# Side-chain substitutions in a minibinder against an Ophiocordyceps chromo domain

The chromo domain-containing protein from Ophiocordyceps presents a mixed chemical problem, with many acidic side chains lying among aromatic and aliphatic ones. A binder must cover nonpolar surface without stripping water from charges that it cannot pair. All structures and outcomes here are computational predictions, untested by experiment.

Target sequence: MSATAVAPVSPVSDSQAMDEEFSSFSRFVNHRWAGTSIEIQVLWKDGDVTWEPEANLHADALDTLLGYWAGRGGRPSNPQAPDMYDIFAIRKHSRDRRRLMVEWVGYDPKEASWIRRAVIEDTAPQLVEEYWKRVSVCLKGT

Starting binder, 63 residues: MTLRERLEEVLRSGDLAAFPSSELAEEIRGAEDEGERESLRRIREEVLAANARRLASRRIRLQ

Predicted complex (target, then binder):
């Protein structure tokens, strides 16, 4: 297994690891700021070590990500923008459609917050537009 | 809706809440056609990378 000598995403060292991986990683090792986002250093079961975007791990390996942060005393704040948070997803809306329940990257879904729709539309209008499109399709039953 | 169609919808919408991580892992592992397996892996990576690139536009200041 020569995977430890190669850092990049596409290790071709072992197709066997690809076949086993419902959960192909062994553990999260470290983290770093990559601009305004967090990357997590992942040790894969085949021995490869790569840096992966936090949002991807939130989608793929949420329990492990939450455990990693818990073990480090919580998700770190960006010292350049300590009051900024990353939107992972809009989960649902209020009855009057004026608030959206927002899940945060790197935080437990139970910590999702109701945020006024207008505030999210100012910041992430495309995310809000796509949310309502999806709701509309579901209501039509297509 | 096929798994590929769901992935393409997540790619277009940017909403990872609909990302079918468990179902996708099972489908890729069980795919009989090597081309299909590779295609599913590629679109999965494309979806996740696209959403990671959108992260700065999806930040919000909380008080």

Each design is built from, and compared with, the best so far, called the reference. Substitutions are always in the binder, and target residues are labelled as such. The first reference is the starting binder, which cannot be placed reliably on the target.

Design 1. The substitutions are p.Leu48Lys in helix 3 and p.Arg58Tyr in a loop, where neither original residue has an assignable contact. The pair is expected to reduce affinity. Placement remains uncertain, so no contact explains the difference.

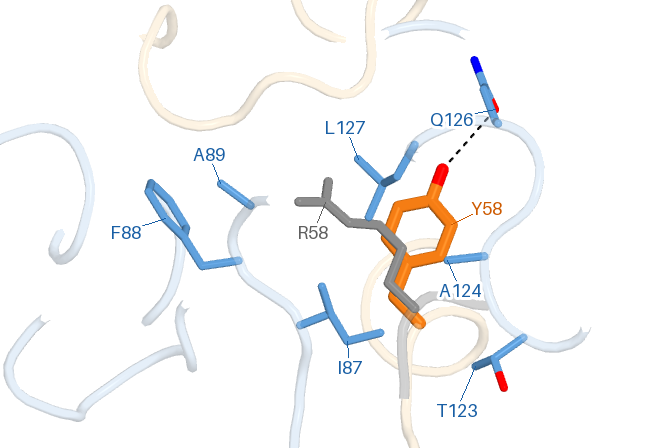
Close-up of p.Arg58Tyr with target Ile87, Phe88 and Leu127, showing the old side chain in gray, the new in orange and target residues in blue. Here and below, any dashes link polar atoms that lie close in one sampled model; only those that persist from model to model count as bonds in the text.

Design 2. In helix 3 and the strand, p.Ala52Arg and p.Arg59Gln replace residues with no defined partners. The modelled interaction gets stronger, and this design becomes the reference. A defined pose emerges, with Arg52 forming a salt bridge to target Glu39 and Gln59 hydrogen bonding to target Thr36 and Asp86. These polar pairings may fix the binder's position, although their contributions are not separated.

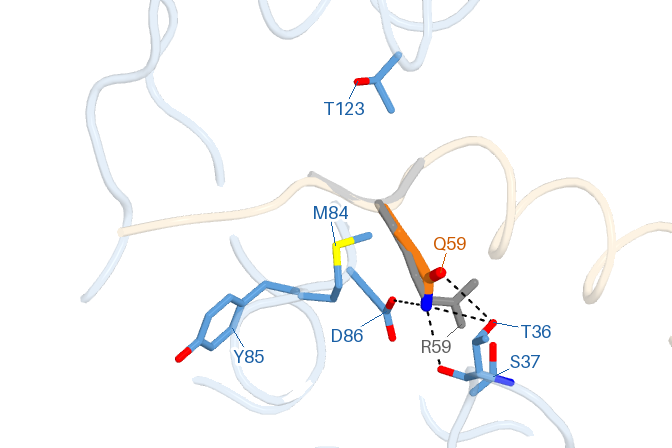
Substitution p.Arg59Gln with target Thr36, Met84 and Asp86.

Design 3. Here p.Phe19Met changes a loop residue that grazes target Glu52 and Asn56, while p.Gln59Arg replaces the partner of target Thr36 and Asp86. Binding is predicted to weaken greatly. The pose becomes uncertain even with Arg52 present. Arginine cannot accept hydrogen bonds as glutamine's amide does, which may matter more than its attraction to an aspartate.

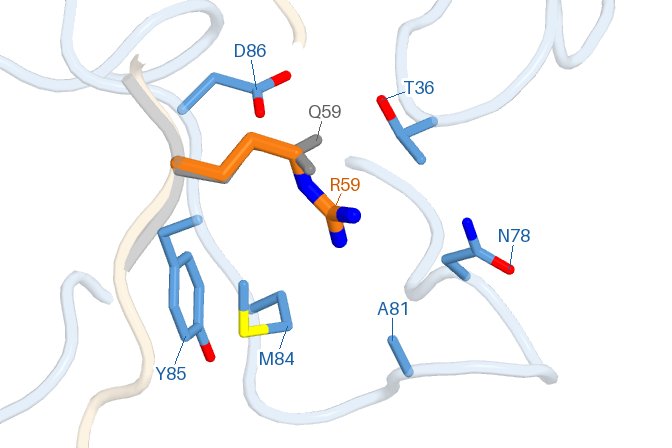
Substitution p.Gln59Arg with target Thr36, Met84 and Asp86.

Design 4. Loop residue Leu16, in marginal contact with target Asn56, undergoes p.Leu16Pro, and p.Arg52Met alters the salt-bridge partner of target Glu39. The changes are predicted to destabilize the complex. No reliable pose remains, plausibly because methionine has no charge to offer, though proline may also distort the loop.

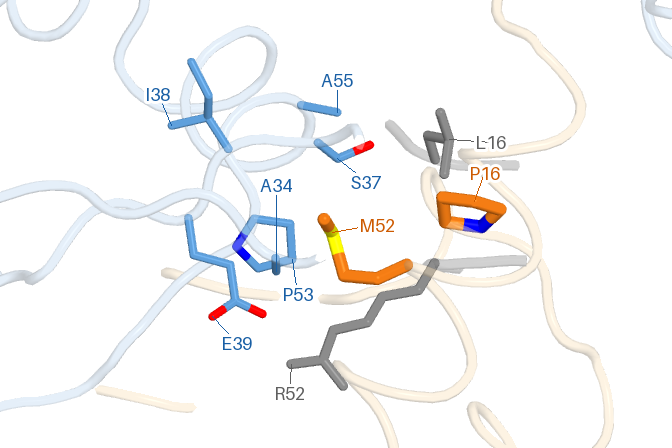
Substitutions p.Arg52Met and p.Leu16Pro with target Ala34, Glu39 and Pro53.

Design 5. This design combines p.Ser21Ala, p.Gln59Phe and p.Ile60Met. Ser21 in helix 2 hydrogen bonds to target Glu52, and Gln59 to target Thr36 and Asp86. Ile60 pairs its backbone with target Tyr85 and rests against target Ile87, Trp104 and Val119. A large reduction in affinity is expected. The binder loses its defined placement, perhaps because two hydrogen-bonding side chains disappear and methionine lacks isoleucine's strand-favoring branch.

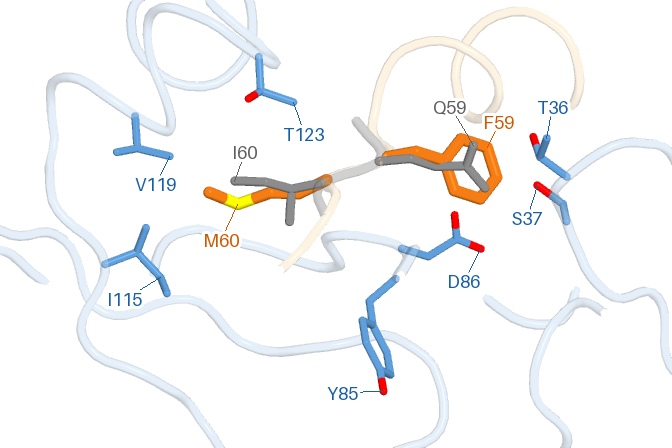
Substitutions p.Ile60Met and p.Gln59Phe with target Thr36, Tyr85, Asp86 and Val119.

Design 6. Two arginines change through p.Arg44Tyr and p.Arg61Gln, alongside p.Leu62Tyr. Arg44 in helix 3 forms a salt bridge with target Glu52, Arg61 in the strand forms one with target Asp83, and Leu62 lies against target Tyr85 and Trp104. The modelled interaction gets weaker. The pose is unresolved, and removing two charge pairs is a likely contributor.

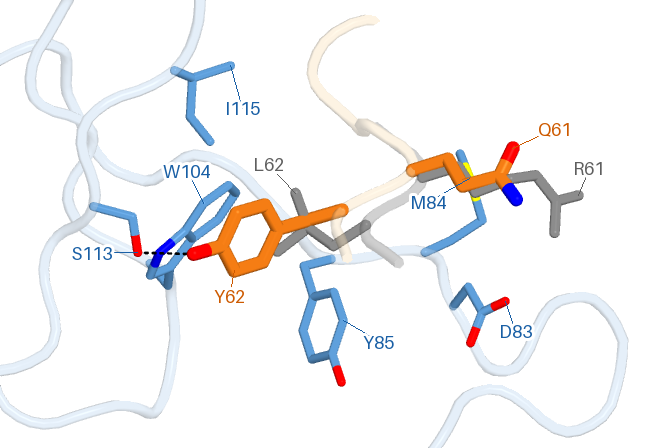
Substitutions p.Leu62Tyr and p.Arg61Gln with target Asp83, Tyr85 and Trp104.

Design 7. The substitutions p.Arg44His, p.Leu55Met and p.Ile60Asp affect, respectively, the bridge to target Glu52, a contact with target Ala55 and the nonpolar patch around target Ile87. Together they are predicted to destabilize the complex severely. No dependable pose is found. Aspartate would be costly to bury in that patch, and a mostly neutral histidine is probably a poor partner for glutamate.

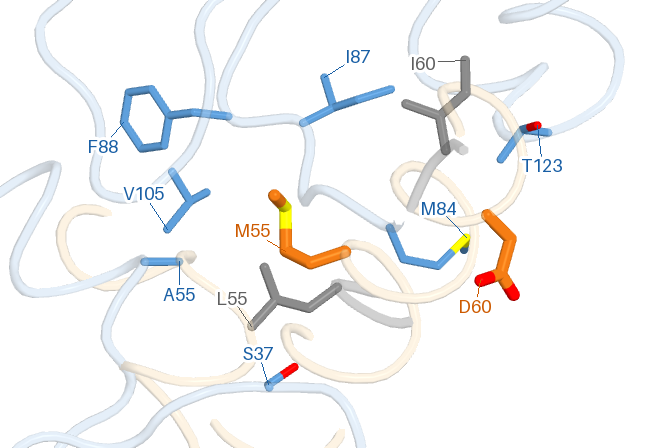
Substitutions p.Ile60Asp and p.Leu55Met, laid onto the reference pose, with target Ala55, Met84 and Ile87.

Design 8. With p.Phe19His, p.Ser21His and p.Ile60Val, the design alters a light contact with target Asn56, a hydrogen bond to target Glu52 and the residue covering target Ile87. Predicted affinity is essentially unchanged, and the reference stays. His19 has no steady partner, His21 hydrogen bonds to target Trp44, and Val60 keeps isoleucine's contacts while adding target Ile120. Elsewhere, a hydrogen bond to target Thr123 appears and contacts with target Asp48 and Ala55 vanish, so gains and losses may cancel.

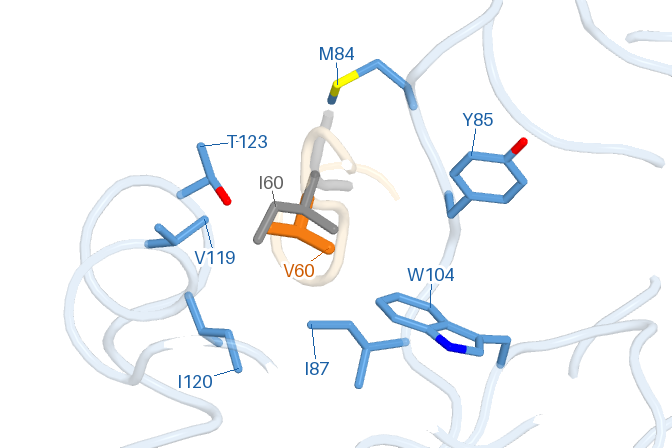
Substitution p.Ile60Val with target Tyr85, Ile87, Trp104, Val119 and Ile120.

Design 9. Three aliphatic residues change in p.Leu48Asn, p.Ile60Glu and p.Leu62Met. Leu48 covers target Pro53, while Ile60 and Leu62 both contact target Trp104. The modelled interaction gets much weaker. Placement is uncertain, consistent with an acid being unwelcome at position 60, although Asn48 also gives up nonpolar surface.

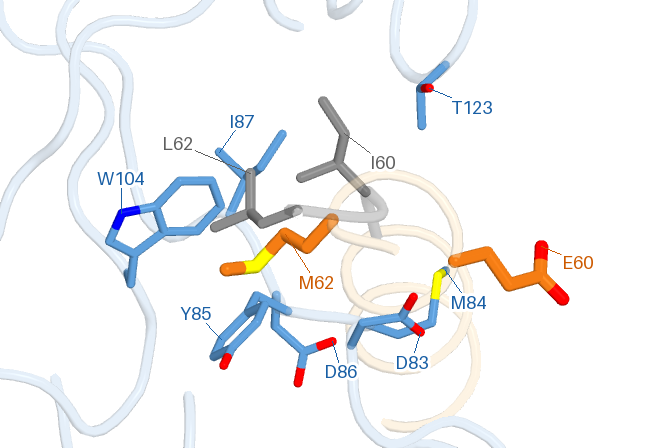
Substitutions p.Leu62Met and p.Ile60Glu, laid onto the reference pose, with target Tyr85, Ile87 and Trp104.

Design 10. Here p.Glu26Met changes a helix 2 residue skimming target Ser24, p.Arg44Lys the partner of target Glu52, and p.Ile60Tyr the side chain against target Ile87 and Val119. This combination is expected to reduce affinity. The pose is again undefined. Lysine preserves the charge, so tyrosine's bulk is a reasonable, unconfirmed suspect.

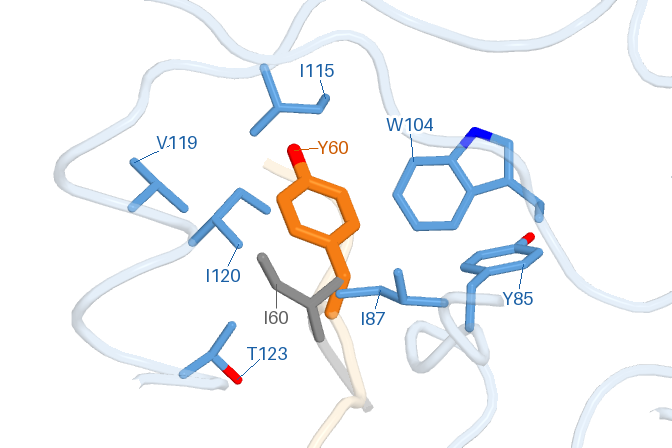
Substitution p.Ile60Tyr with target Ile87, Trp104 and Val119.

Design 11. At the end of helix 3, p.Ala56Val enlarges a residue just reaching target Thr36, and p.Leu62Phe enlarges one against target Tyr85 and Trp104. The pair is predicted to weaken binding. Val56 still only brushes target Thr36, while Phe62 keeps leucine's contacts and adds target Ile115. The contacts do not explain the decline.

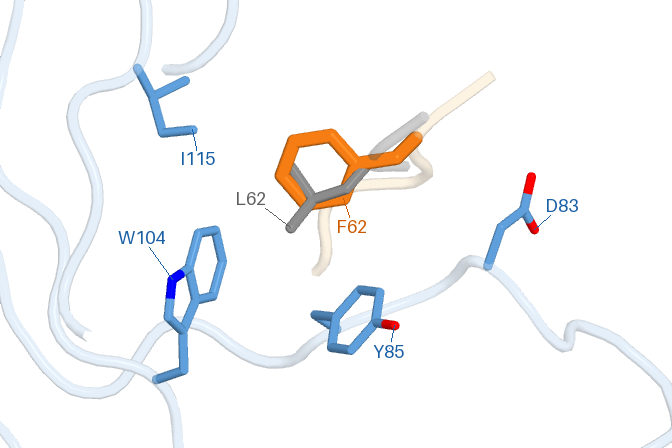
Substitution p.Leu62Phe with target Tyr85, Trp104 and Ile115.

Design 12. The substitutions are p.Ala25His, p.Ser57Arg and p.Ile60Val. Ala25 in helix 2 touches target Trp44, Ser57 grazes target Thr123 and Ala124, and Ile60 occupies the nonpolar patch. The set is expected to enhance affinity greatly and becomes the reference. His25 lies against target Trp44 and Asp48 and hydrogen bonds to target Asp46, Arg57 remains peripheral, and Val60 adds target Ile120. Leu16 and Ser21 gain contacts, while Arg29 loses its bridge to target Asp48. Valine brought no net gain in design 8, so histidine's mix of ring contact and hydrogen bonding is an attractive explanation, though it is not isolated.

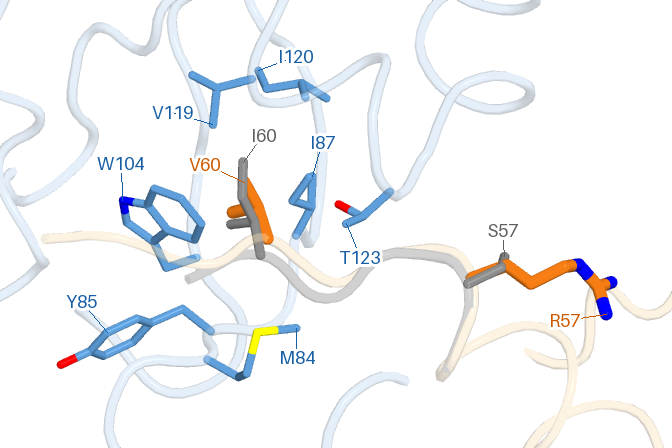
Substitutions p.Ile60Val and p.Ser57Arg with target Ile87, Trp104, Ile120 and Thr123.

Design 13. This design carries p.Ser21Gly, p.His25Asn and p.Val60Glu. Ser21 now hydrogen bonds to target Glu52, Asn56 and Asp60, His25 engages target Trp44 and Asp46, and Val60 covers target Ile87. Predicted binding weakens sharply. The pose dissolves, as in both earlier designs with an acid at position 60, and losing the hydroxyl and ring from helix 2 may add to the cost.

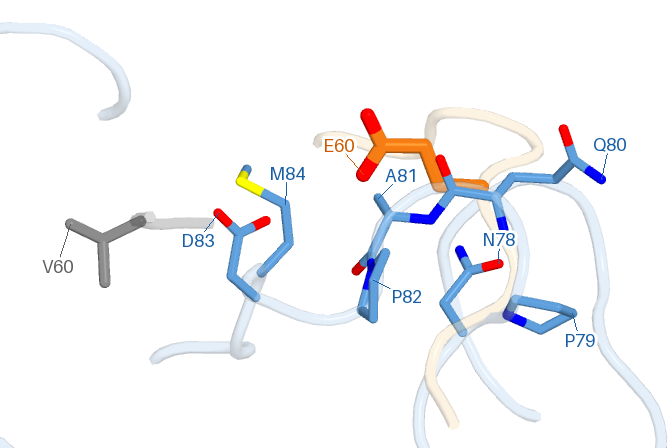
Substitution p.Val60Glu, laid onto the reference pose, with target Pro82, Asp83 and Met84.

Design 14. Here p.Ser21Arg replaces the partner of target Glu52 and Asn56, p.Arg57Tyr a residue lightly touching target Thr123, and p.Leu62Phe one lying against target Tyr85 and Trp104. The complex is predicted to be strongly destabilized. Arg21 gains a salt bridge to target Asp60 but loses serine's hydrogen bonds, Tyr57 stays marginal, and Phe62 lacks leucine's contact with target Ala7. Contacts with target Pro53, Trp44 and Val119 also disappear elsewhere, suggesting that the larger side chains shift the binder.

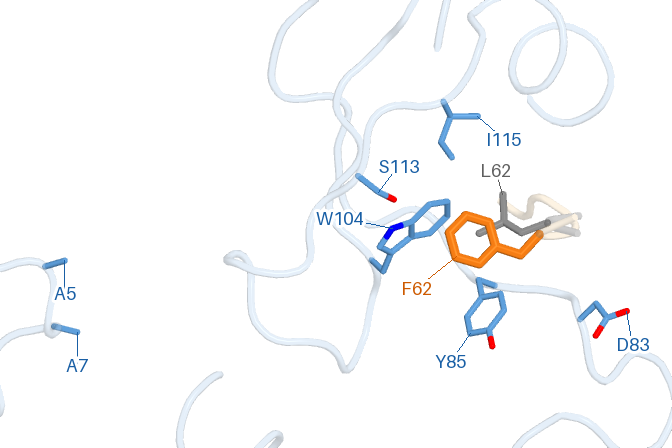
Substitution p.Leu62Phe with target Ala7, Tyr85, Trp104 and Ile115.

Design 15. In p.His25Thr, p.Arg57Leu and p.Gln59Ile, the outgoing residues contact target Trp44 and Asp46, the edge near target Gln126, and target Thr36 and Asp86, respectively. Affinity is expected to fall steeply. The binder cannot be positioned reliably, probably because threonine lacks histidine's ring and reach, and isoleucine cannot make glutamine's side-chain hydrogen bonds.

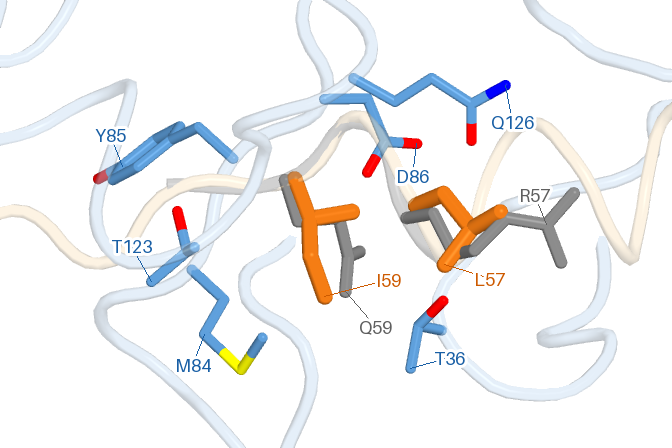
Substitutions p.Gln59Ile and p.Arg57Leu with target Thr36, Asp86 and Gln126.

Design 16. The substitutions are p.His25Ile, p.Arg52Lys and p.Arg58Val. His25 hydrogen bonds to target Asp46, and Arg52 bridges to target Glu39 despite nearby target Arg32. Arg58 bonds to the backbone of target Ile87 and Phe88 and leans on target Leu127. The modelled interaction gets far weaker. No clear pose survives. Lysine retains the charge, so the loss of side-chain hydrogen bonds at positions 25 and 58 may matter more.

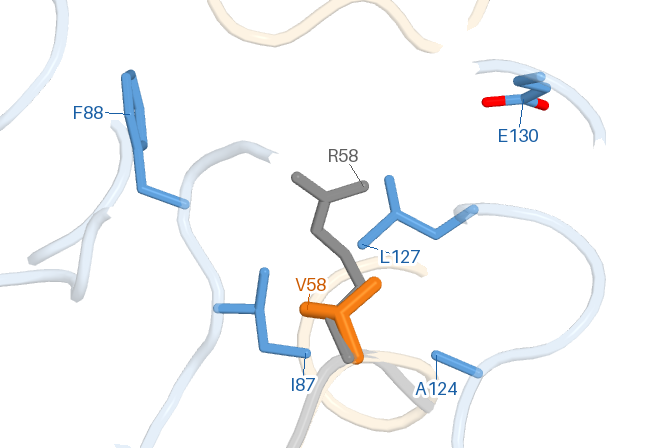
Substitution p.Arg58Val with target Ile87, Phe88 and Leu127.

Design 17. This design introduces p.Phe19Leu, p.Arg29Gln and p.Leu62Met. Phe19 grazes target Asn56, Arg29 in helix 2 bridges to target Asp46, and Leu62 contacts target Ala7, Tyr85, Trp104 and Ile115. The changes are predicted to strengthen binding and are carried into the reference. Leu19 remains marginal, Gln29 hydrogen bonds to target Asp46, and Met62 adds target Ala5 to leucine's contacts. A flexible chain may fit this surface well, which would mean that the decline in design 9 arose from methionine's companion substitutions.

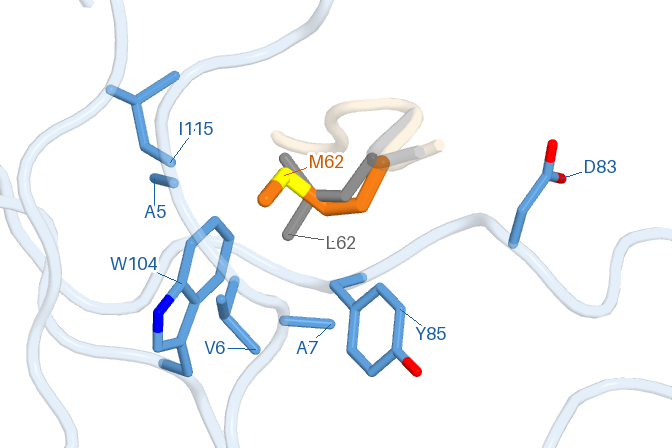
Substitution p.Leu62Met with target Ala5, Ala7, Tyr85 and Trp104.

Design 18. Both p.Ala17Ile and p.Arg57Leu alter glancing contacts, with target Asn56 and Thr123 respectively, while p.Arg61Lys changes the partner of target Asp83 and Met84. A large loss of affinity is predicted. Ile17 reaches target Ala55 and Phe88, Leu57 stays peripheral, and Lys61 keeps the salt bridge. Pro20 and Ser22 gain contacts with target Asp60, but Leu16 leaves target Pro53 and Ser21 loses its bond to target Asn56. The loop may be displaced, though the contacts hardly explain so large an effect.

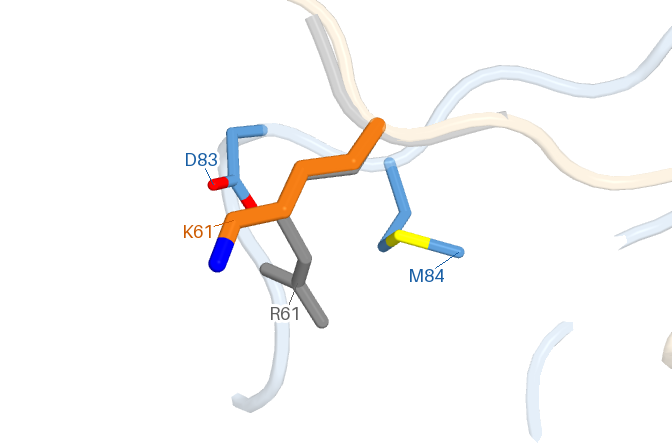
Substitution p.Arg61Lys with target Asp83 and Met84.

Design 19. The substitutions are p.Glu8Arg, p.Ser22Tyr and p.Glu26Arg. Glu8 in helix 1 has no steady partner, Ser22 touches target Trp44, and Glu26 skims target Ser24. The modelled interaction gets weaker. Arg8 remains unpaired, Tyr22 adds target Glu21 and Phe22, and Arg26 only brushes target Glu21. These contacts offer no clear cause.

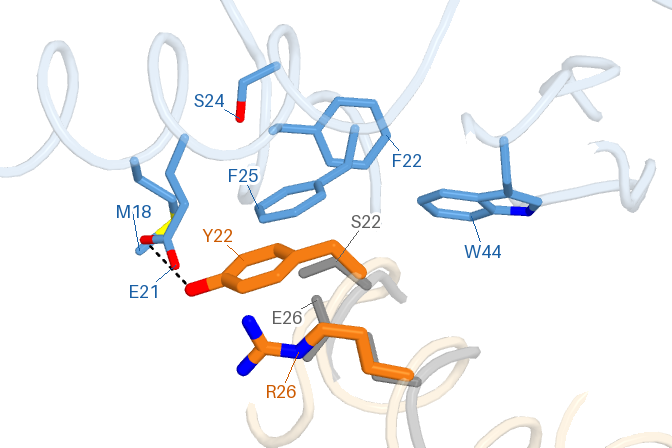
Substitutions p.Ser22Tyr and p.Glu26Arg with target Glu21, Phe22 and Trp44.

Design 17 is the best overall, with a confidently modelled interface and much stronger predicted binding than the start. It accumulates p.Phe19Leu, p.Ala25His, p.Arg29Gln, p.Ala52Arg, p.Ser57Arg, p.Arg59Gln, p.Ile60Val and p.Leu62Met.

Final sequence: MTLRERLEEVLRSGDLAALPSSELHEEIQGAEDEGERESLRRIREEVLAANRRRLARRQVRMQ

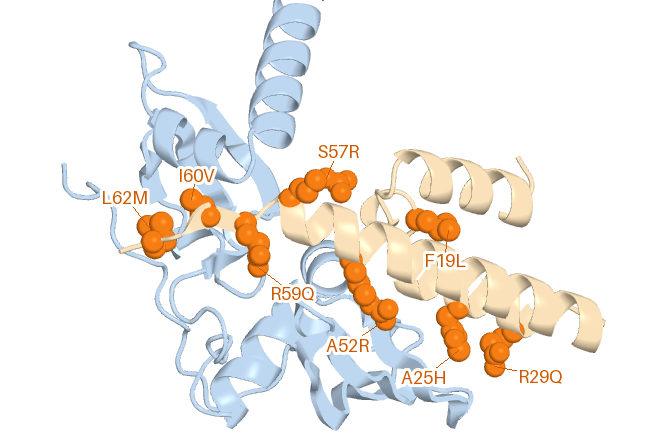
The final complex, with the target in pale blue, the binder in pale orange and side chains that differ from the start as orange spheres.

The predictions favor a binder whose residues 58 to 62 pair through their backbone with target Ile87, Tyr85 and Asp83. Along this segment, the preferred side chains are arginine at 58 near target Phe88, glutamine at 59 for target Thr36 and Asp86, and arginine at 61 for target Asp83. Position 60 suits a branched nonpolar residue, valine or isoleucine, against target Ile87, Trp104 and Val119. Position 62 suits methionine or leucine against target Tyr85 and Trp104.

On the helices, the models favor a small hydrogen-bonding Ser21 near target Glu52 and Asn56, His25 against target Trp44, and Gln29 beside target Asp46. Arg44 and Arg52 pair with target Glu52 and Glu39, while Leu48 covers target Pro53.

The predictions disfavor acids at binder position 60, aromatic rings at 60 or 62, and replacing Gln59 or His25. Extra contacts or a conserved charge do not guarantee better predicted binding. Because every design changes several residues, these preferences remain inferences from combinations.